Client: The target is tRNA_anti-like, from a Myxococcales bacterium: MKSWTGMVALLVLALLACKQKPAVKKAPEMKVSAQTLRADYEANEAAADQKYKGKVLEVSGAITAIESDFSDNPVIRLYTGDLMGASARGLSKAEAAKLAKDQRIIIICTGDGELVGSPQLRDCRMP

The starting nanobody is: QVQLVESGGGLVQAGDSLRLSCAASGLTLSDNEVGWFRQAPGREREFVASINKNGVKRYGTDSVKGRFAISRDNAKNTMYLQMNSLKPEDTAVYYCAALEDDEETGGRDYWGQGTQVTVSS

Predicted starting complex, target first:
């Protein structure tokens, strides 16, 4: 009397095939200091974006502040030689809790352009 | 011990002007880069203006340019922010900050506790 049960199983398999692929953590494409990032953005924003924006960077710098954004996510400020600083986002609260002002660090981030002269870095992680 | 103390905030109407002051002790403002930042509810702290030790001034976003002016009175060790043609979107806590260069660590920043500016429409 009923033989339609087999068609339901095929639809379920199709839905499973649409799952998102896991994110791949990309190795850094280049090394750069927060001071060099700032200098390059000051000299020529378009050239700096072409060099850094969307690229995975190994960034070095001294921490000037550990802040929280409005959503209570850590923002690490790096010394650039002026008050502008560089902003690094993406570390977990646990990772940021191990860091301190004046500490020199190396982090792996994706370049995210600049905001009013301040280099922006996203998807940061500890090496 | 370095201290930065802001004053001059308050409640004003759109179109009004305010002058903020930042008095410094323990730090000579003319020897350091100094500036103003602001933070509105639900937003990140944003750069407003700075003046470096060579007297070069920088201003933040287009909403600030042409309306705000940073200055420094070295004899009083005091920095100012003149804010003209105020708009409701200028409502924020305003902080003064100073960057003291440190050859070993790269730099050390100092912040005031902030002064509230509220602009009613």
């Amino acid at each position: 009397m009923k033989s339609w049960t087999g068609m339901v199983a095929l639809l379920v398999l199709a839905l499973l095939a649409c799952k998102q692929k896991p994110a791949v953590k990309k190795a850094p494409e280049m090394k750069v200091s927060a001071q060099t990032l700032r200098a390059d953005y000051e000299a020529n924003e378009a050239a700096a974006d072409q060099k850094y924006k969307g690229k995975v960077l190994e960034v070095s710098g001294a921490i000037t502040a550990i802040e929280s954004d409005f959503s209570d996510n850590p923002v690490i400020r790096l010394y650039t030689g002026d008050l502008m600083g560089a902003s690094a986002r993406g570390l977990s609260k646990a990772e940021a809790a191990k860091l301190a002002k004046d500490q020199r660090i190396i982090i792996i981030c994706t370049g995210d352009g600049e905001l009013v002269g301040s280099p922006q870095l996203r998807d940061c992680r500890m090496p | 011990q370095v201290q930065l103390v802001e004053s001059g905030g308050g409640l004003v109407q759109a179109g009004d002007s305010l002058r903020l002051s930042c008095a410094a002790s323990g730090l000579t403002l003319s020897d350091n880069e100094v500036g103003w930042f602001r933070q509105a509810p639900g937003r990140e702290r944003e750069f407003v203006a700075s003046i470096n030790k060579n007297g070069v001034k920088r201003y933040g976003t287009d909403s600030v340019k042409g309306r705000f002016a940073i200055s420094r009175d070295n004899a009083k060790n005091t920095m100012y922010l003149q804010m003209n043609s105020l708009k409701p979107e200028d409502t924020a806590v305003y902080y003064c900050a100073a960057l003291e260069d440190d050859e070993e660590t790269g730099g050390r920043d100092y912040w005031g506790q902030g002064t509230q500016v509220t602009v009613s429409s």

Consultant: Every structure and outcome here is a model's prediction, with nothing measured in the lab.

Client: Numbering sequentially along each chain, what do Leu99→Lys, Asp101→Glu and Asp109→Asn do in the binder's CDR3?

Consultant: The mutant underperforms the starting design in silico and has no reliable pose. Originally, Leu99 packs against the target's Tyr79, Asp82 and Leu83, Asp101 hydrogen-bonds to that tyrosine, and Asp109 forms a salt bridge with the target's Lys101. Burying lysine's charge may be costly, but the three mutations cannot be separated.

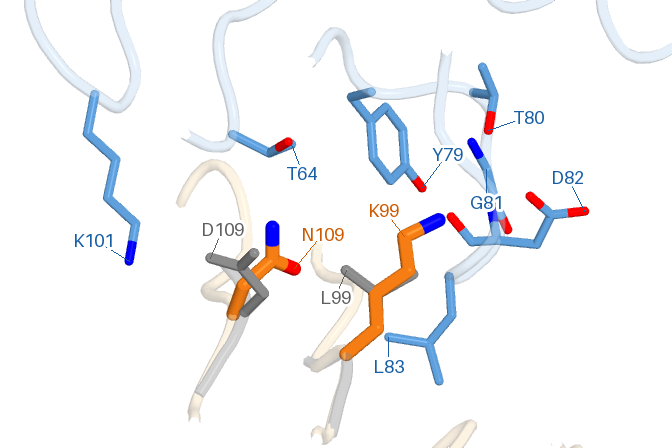
Leu99→Lys and Asp109→Asn are laid onto the earlier pose near the target's Tyr79, Leu83 and Lys101, with old side chains gray, new ones orange and target residues blue. Dashes in these pictures mark polar contacts in a single prediction; the text goes by what most predictions agree on, which may be fewer bonds.

Client: What about Val34→Thr and Gly35→Asp in CDR1, with Ser50→Asn in CDR2?

Consultant: This scores far below the starting design, with no dependable placement on the target. All three original residues graze the target's Leu83, and added polarity probably suits that greasy side chain poorly.

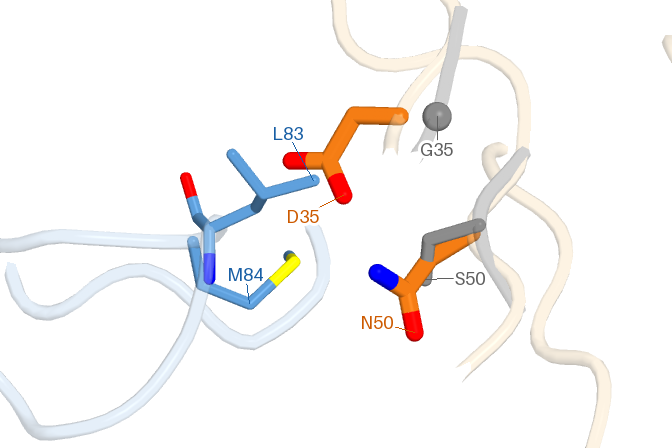
Gly35→Asp and Ser50→Asn are overlaid on the earlier pose beside the target's Leu83 and Met84.

Client: And Glu33→Gln, Gly35→Asp and Gly107→Pro?

Consultant: They come out far behind in the prediction, leaving the pose uncertain. Glu33 normally packs on the target's Asp82 and Leu83 and hydrogen-bonds to the latter's backbone. Aspartate at 35 could crowd this spot, or proline could distort CDR3.

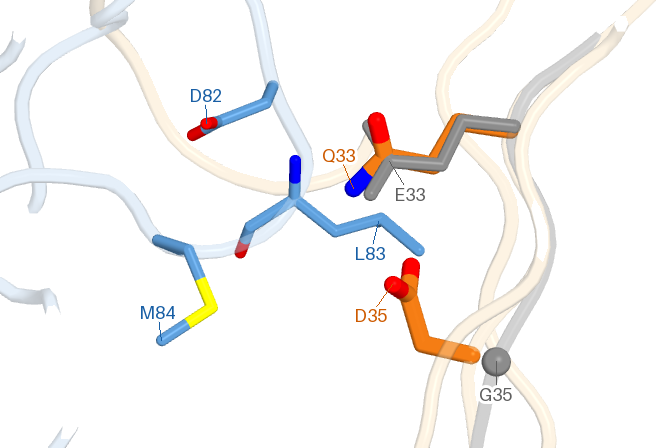
Glu33→Gln and Gly35→Asp appear on the earlier pose with the target's Asp82, Leu83 and Met84.

Client: How do Leu29→Val and Thr105→Val fare?

Consultant: The pair outperforms the starting design in silico and becomes the working design. Position 29 in CDR1 has no lasting target contact either way. In CDR3, Val105 rests against the target's Asp102 as threonine did, with a methyl replacing the hydroxyl. The contacts do not explain the gain.

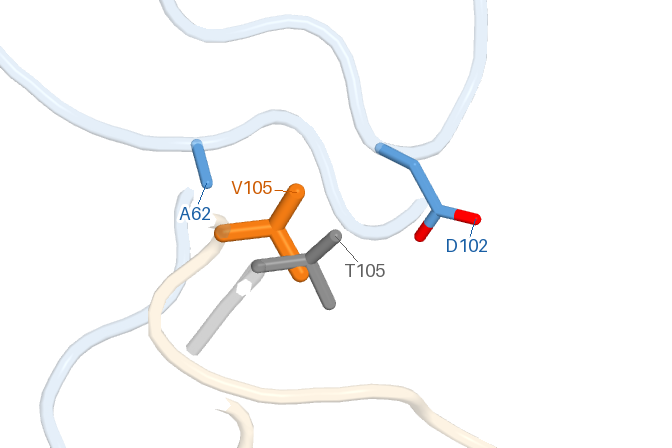
Thr105→Val is shown with the target's Ala62 and Asp102.

Client: What happens with Asn54→Ser, Asp101→Leu and Asp109→Leu?

Consultant: The mutant scores above the working design, so all three are carried forward. Position 54 in CDR2 stays off the interface. Leu101 gives up the hydrogen bond to the target's Tyr79, while Leu109 keeps the packing on the target's Thr64 and the backbone hydrogen bond to its Lys101.

Elsewhere, the binder's Phe47 gains contact with the target's Val116, and its Arg108 with Asp102. Its Arg45 loses a salt bridge to Glu67, and its Arg58 leaves Met84. Shedding negative charge near an acidic surface may help, though no mutation can take the credit alone.

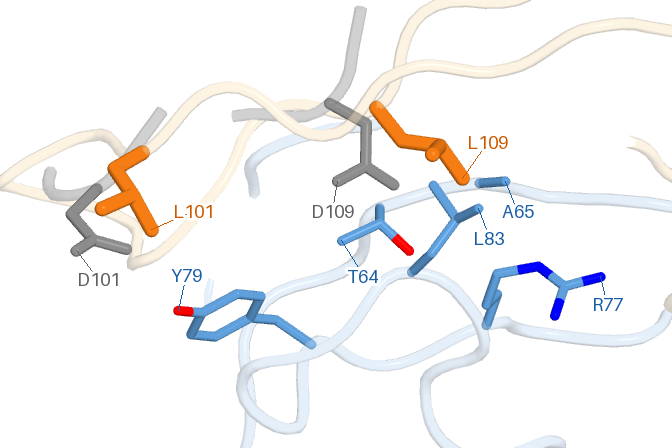
Asp109→Leu and Asp101→Leu are shown with the target's Thr64, Arg77, Tyr79 and Leu83.

Client: What does Leu109→Trp do by itself?

Consultant: It falls far behind the working design in the prediction, and no trustworthy pose emerges. Leucine fits against the target's Thr64, where a bulky indole probably lacks room.

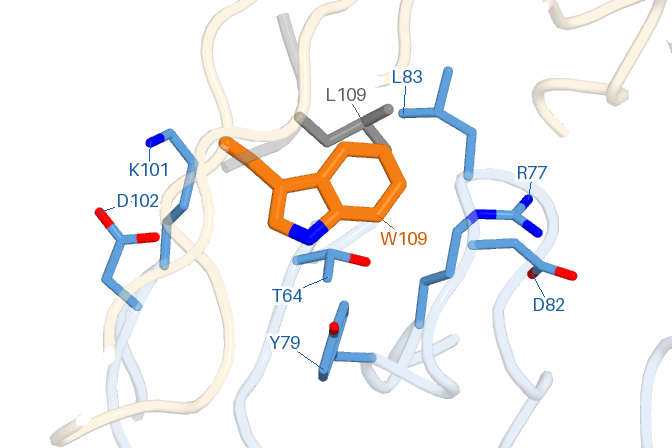
Leu109→Trp is drawn among the target's Thr64, Arg77, Tyr79 and Lys101.

Client: How about Val34→Ile, Leu101→His and Gly107→Asp?

Consultant: In silico, this underperforms by a wide margin and lacks a settled pose. The original residues touch the target only lightly, Gly107 at Thr64, Tyr79 and Asp102. Since proline there also accompanies a large drop, the loop may need glycine's small size or flexibility, but neither mutation is tested alone.

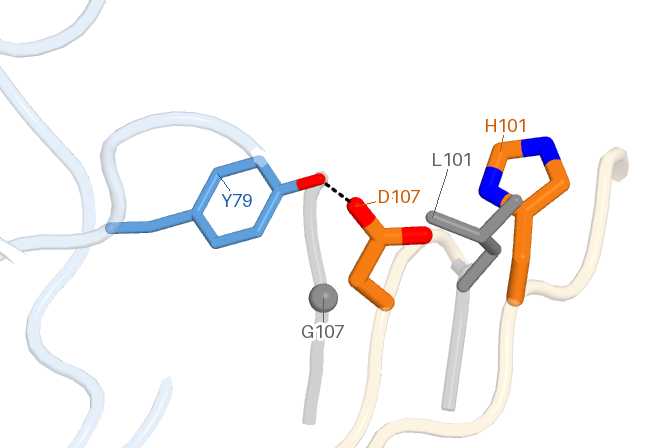
Gly107→Asp and Leu101→His are shown near the target's Tyr79.

Client: And Val34→Leu, Gly35→Ile and Tyr59→Ala?

Consultant: The result scores far below the working design, with the binding mode unresolved. Tyr59 in CDR2 only brushes the target's Val116. The new residues at 34 and 35 are hydrophobic, so polarity alone seems unlikely to explain the trouble near the target's Leu83.

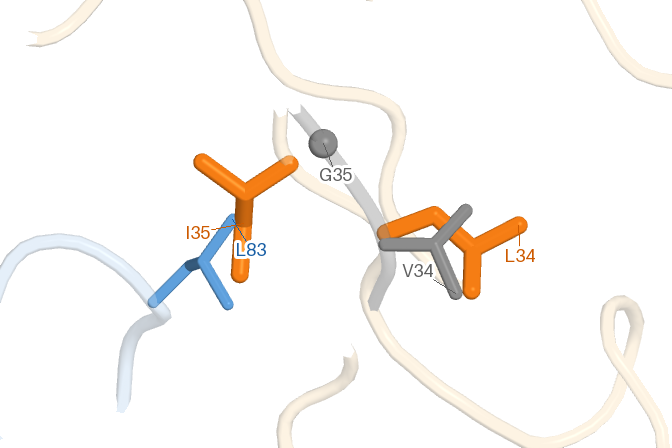
Gly35→Ile and Val34→Leu are superimposed on the earlier pose by the target's Leu83.

Client: What if only Val34→Ile and Gly35→Leu change?

Consultant: That mutant also comes out far behind in the prediction, without a credible pose. Aspartate, isoleucine and leucine at 35 all accompany large losses, suggesting that glycine leaves space for the target's Leu83. Other mutations are always present, so this remains an inference.

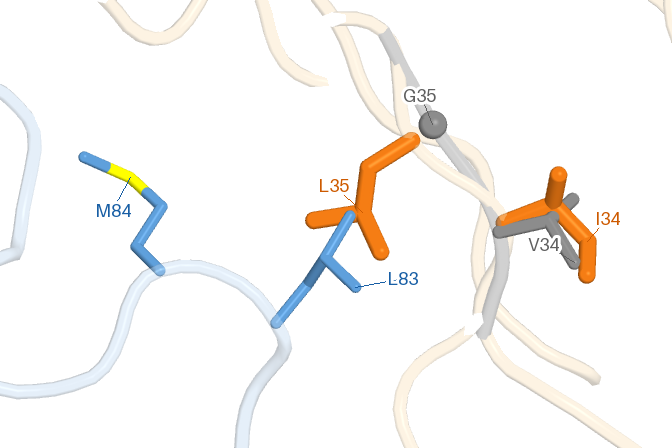
Gly35→Leu and Val34→Ile are placed on the earlier pose near the target's Leu83 and Met84.

Client: What comes of Val34→Phe, Tyr59→Thr and Leu99→Asp?

Consultant: Together they score far below the working design. Phe34 and Thr59 keep their predecessors' faint contacts. Asp99 gains a hydrogen bond to the target's Tyr79 but stops packing on Asp82, which may repel it. The binder also loses Arg108's salt bridge to the target's Asp102 and Leu109's backbone hydrogen bond, although Arg58 returns to Met84.

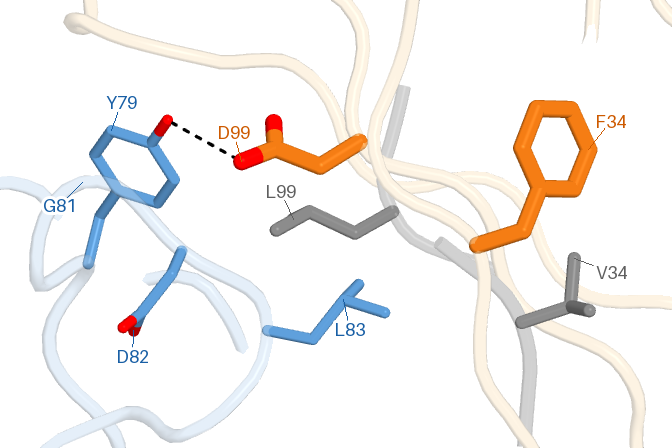
Leu99→Asp and Val34→Phe are shown with the target's Tyr79, Asp82 and Leu83.

Client: How do Gly106→Asp, Arg108→Tyr and Leu109→Arg do?

Consultant: They underperform heavily in silico. Asp106 trades a backbone hydrogen bond to the target's Tyr79 for a salt bridge with its Arg104. Tyr108 still packs on the target's Asp102 but cannot pair with its charge, and Val105 loses contact there. Arg109 hydrogen-bonds to the target's Thr64 and reaches Leu83, but drops the backbone bond to Lys101. The new contacts apparently cannot replace the old.

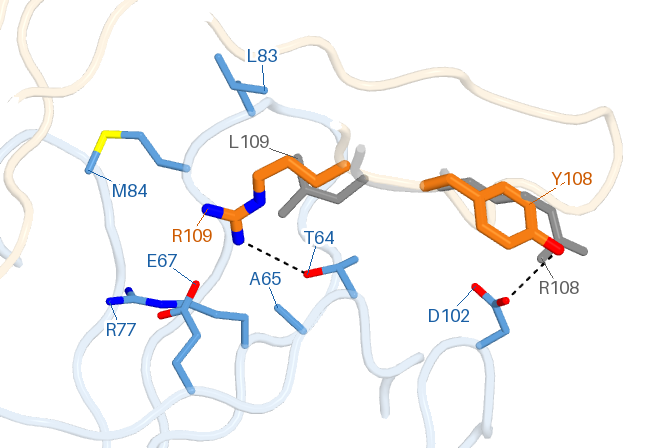
Leu109→Arg and Arg108→Tyr are shown with the target's Thr64, Leu83 and Asp102.

Client: What about Leu101→Thr, Glu104→Thr and Gly106→Tyr?

Consultant: The prediction puts this mutant behind the working design. Thr101 packs on the target's Tyr79, Tyr106 on its Ala62 and Tyr79, and Leu109 gains contacts too. However, Thr104 loses a light touch on the target's Arg104, and position 106 again loses its backbone hydrogen bond to Tyr79. That bond may matter more than extra packing.

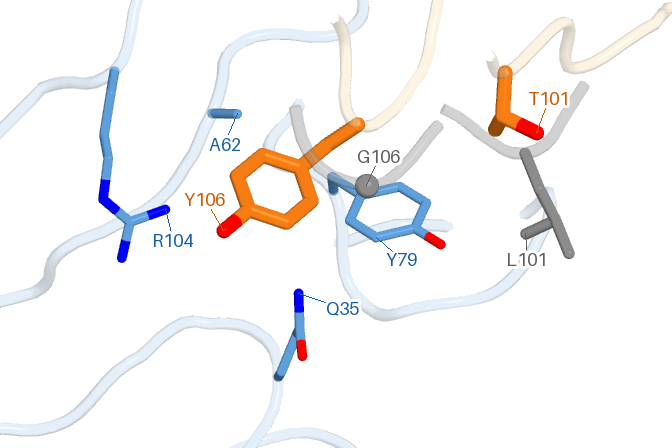
Gly106→Tyr and Leu101→Thr are shown with the target's Ala62, Tyr79 and Arg104.

Client: And Glu100→Arg alone?

Consultant: It outperforms the working design in silico and is kept. Neither side chain at this CDR3 position contacts the target consistently. The binder's Leu109 now packs on the target's Leu83, while its Phe47 leaves Val116. The effect looks indirect, perhaps through loop shape or overall charge.

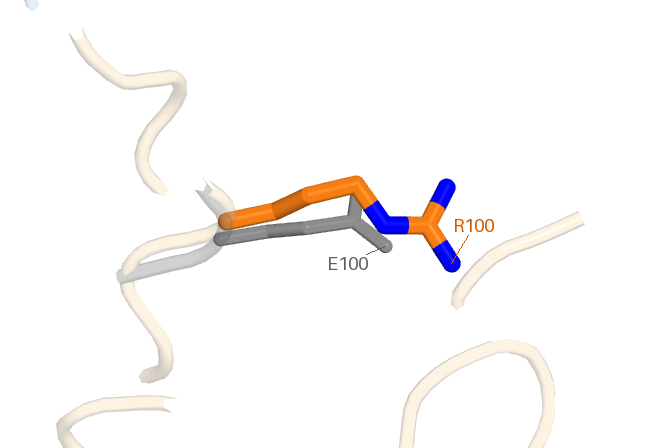
Glu100→Arg is shown, with no target residue close enough to draw.

Client: What does Ser50→Met do?

Consultant: It scores below the new working design. Methionine only skims the target's Leu83, as serine does, so the contacts give no clear reason. Together with the earlier asparagine mutant, it suggests a preference for a small residue.

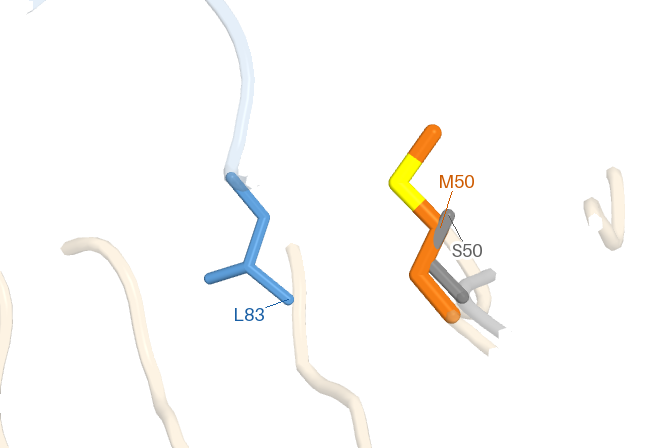
Ser50→Met is shown beside the target's Leu83.

Client: And Leu99→Met?

Consultant: It comes out about level in the prediction, so leucine stays. Methionine keeps the packing on the target's Tyr79 and Leu83, though not Asp82. A similarly sized hydrophobic residue seems acceptable here, whereas both mutants with a charge at 99 fall behind.

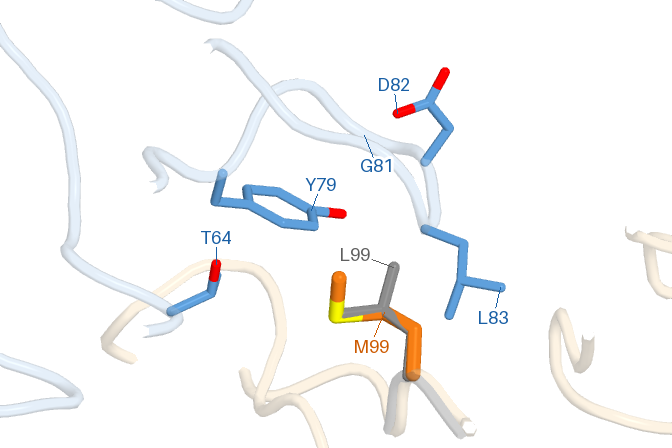
Leu99→Met is shown with the target's Tyr79, Asp82 and Leu83.

Client: Which design is best overall?

Consultant: The one carrying Leu29→Val, Asn54→Ser, Glu100→Arg, Asp101→Leu, Thr105→Val and Asp109→Leu. It scores far above the start, with a confidently predicted interface. Its sequence is: QVQLVESGGGLVQAGDSLRLSCAASGLTVSDNEVGWFRQAPGREREFVASINKSGVKRYGTDSVKGRFAISRDNAKNTMYLQMNSLKPEDTAVYYCAALRLDEEVGGRLYWGQGTQVTVSS

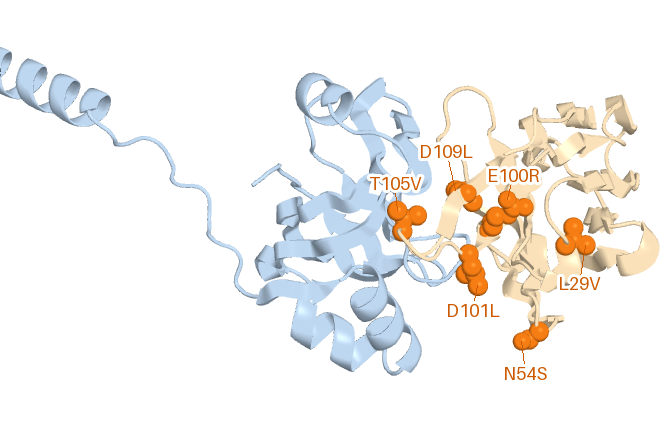
The final complex shows the target in pale blue and the binder in pale orange, with side chains that differ from the start as orange spheres.

Client: So what does this target want from a binder?

Consultant: The predictions favor surrounding the target's Leu83 with the binder's Glu33, Leu99, Leu109 and framework Phe37, and covering the target's Met84 with Phe47 and Arg58. Position 99 suits leucine or methionine, and 109 a medium-sized hydrophobic residue.

The favored design also has salt bridges from the binder's Arg108, Arg58 and Glu44 to the target's Asp102, Asp82 and Arg89, respectively. Its Val105 rests on the target's Ala62. Backbone hydrogen bonds tie the binder's Glu104, Gly106 and Leu109 to the target's Arg104, Tyr79 and Lys101, in that order. Arginine is preferred over glutamate at binder position 100, despite making no steady contact.

On the binder, the predictions argue against tryptophan at 109 and methionine at 50. Less certainly, because those mutations come in groups, they discourage a charge at 99 and replacing Val34 or the glycines at 35, 106 and 107.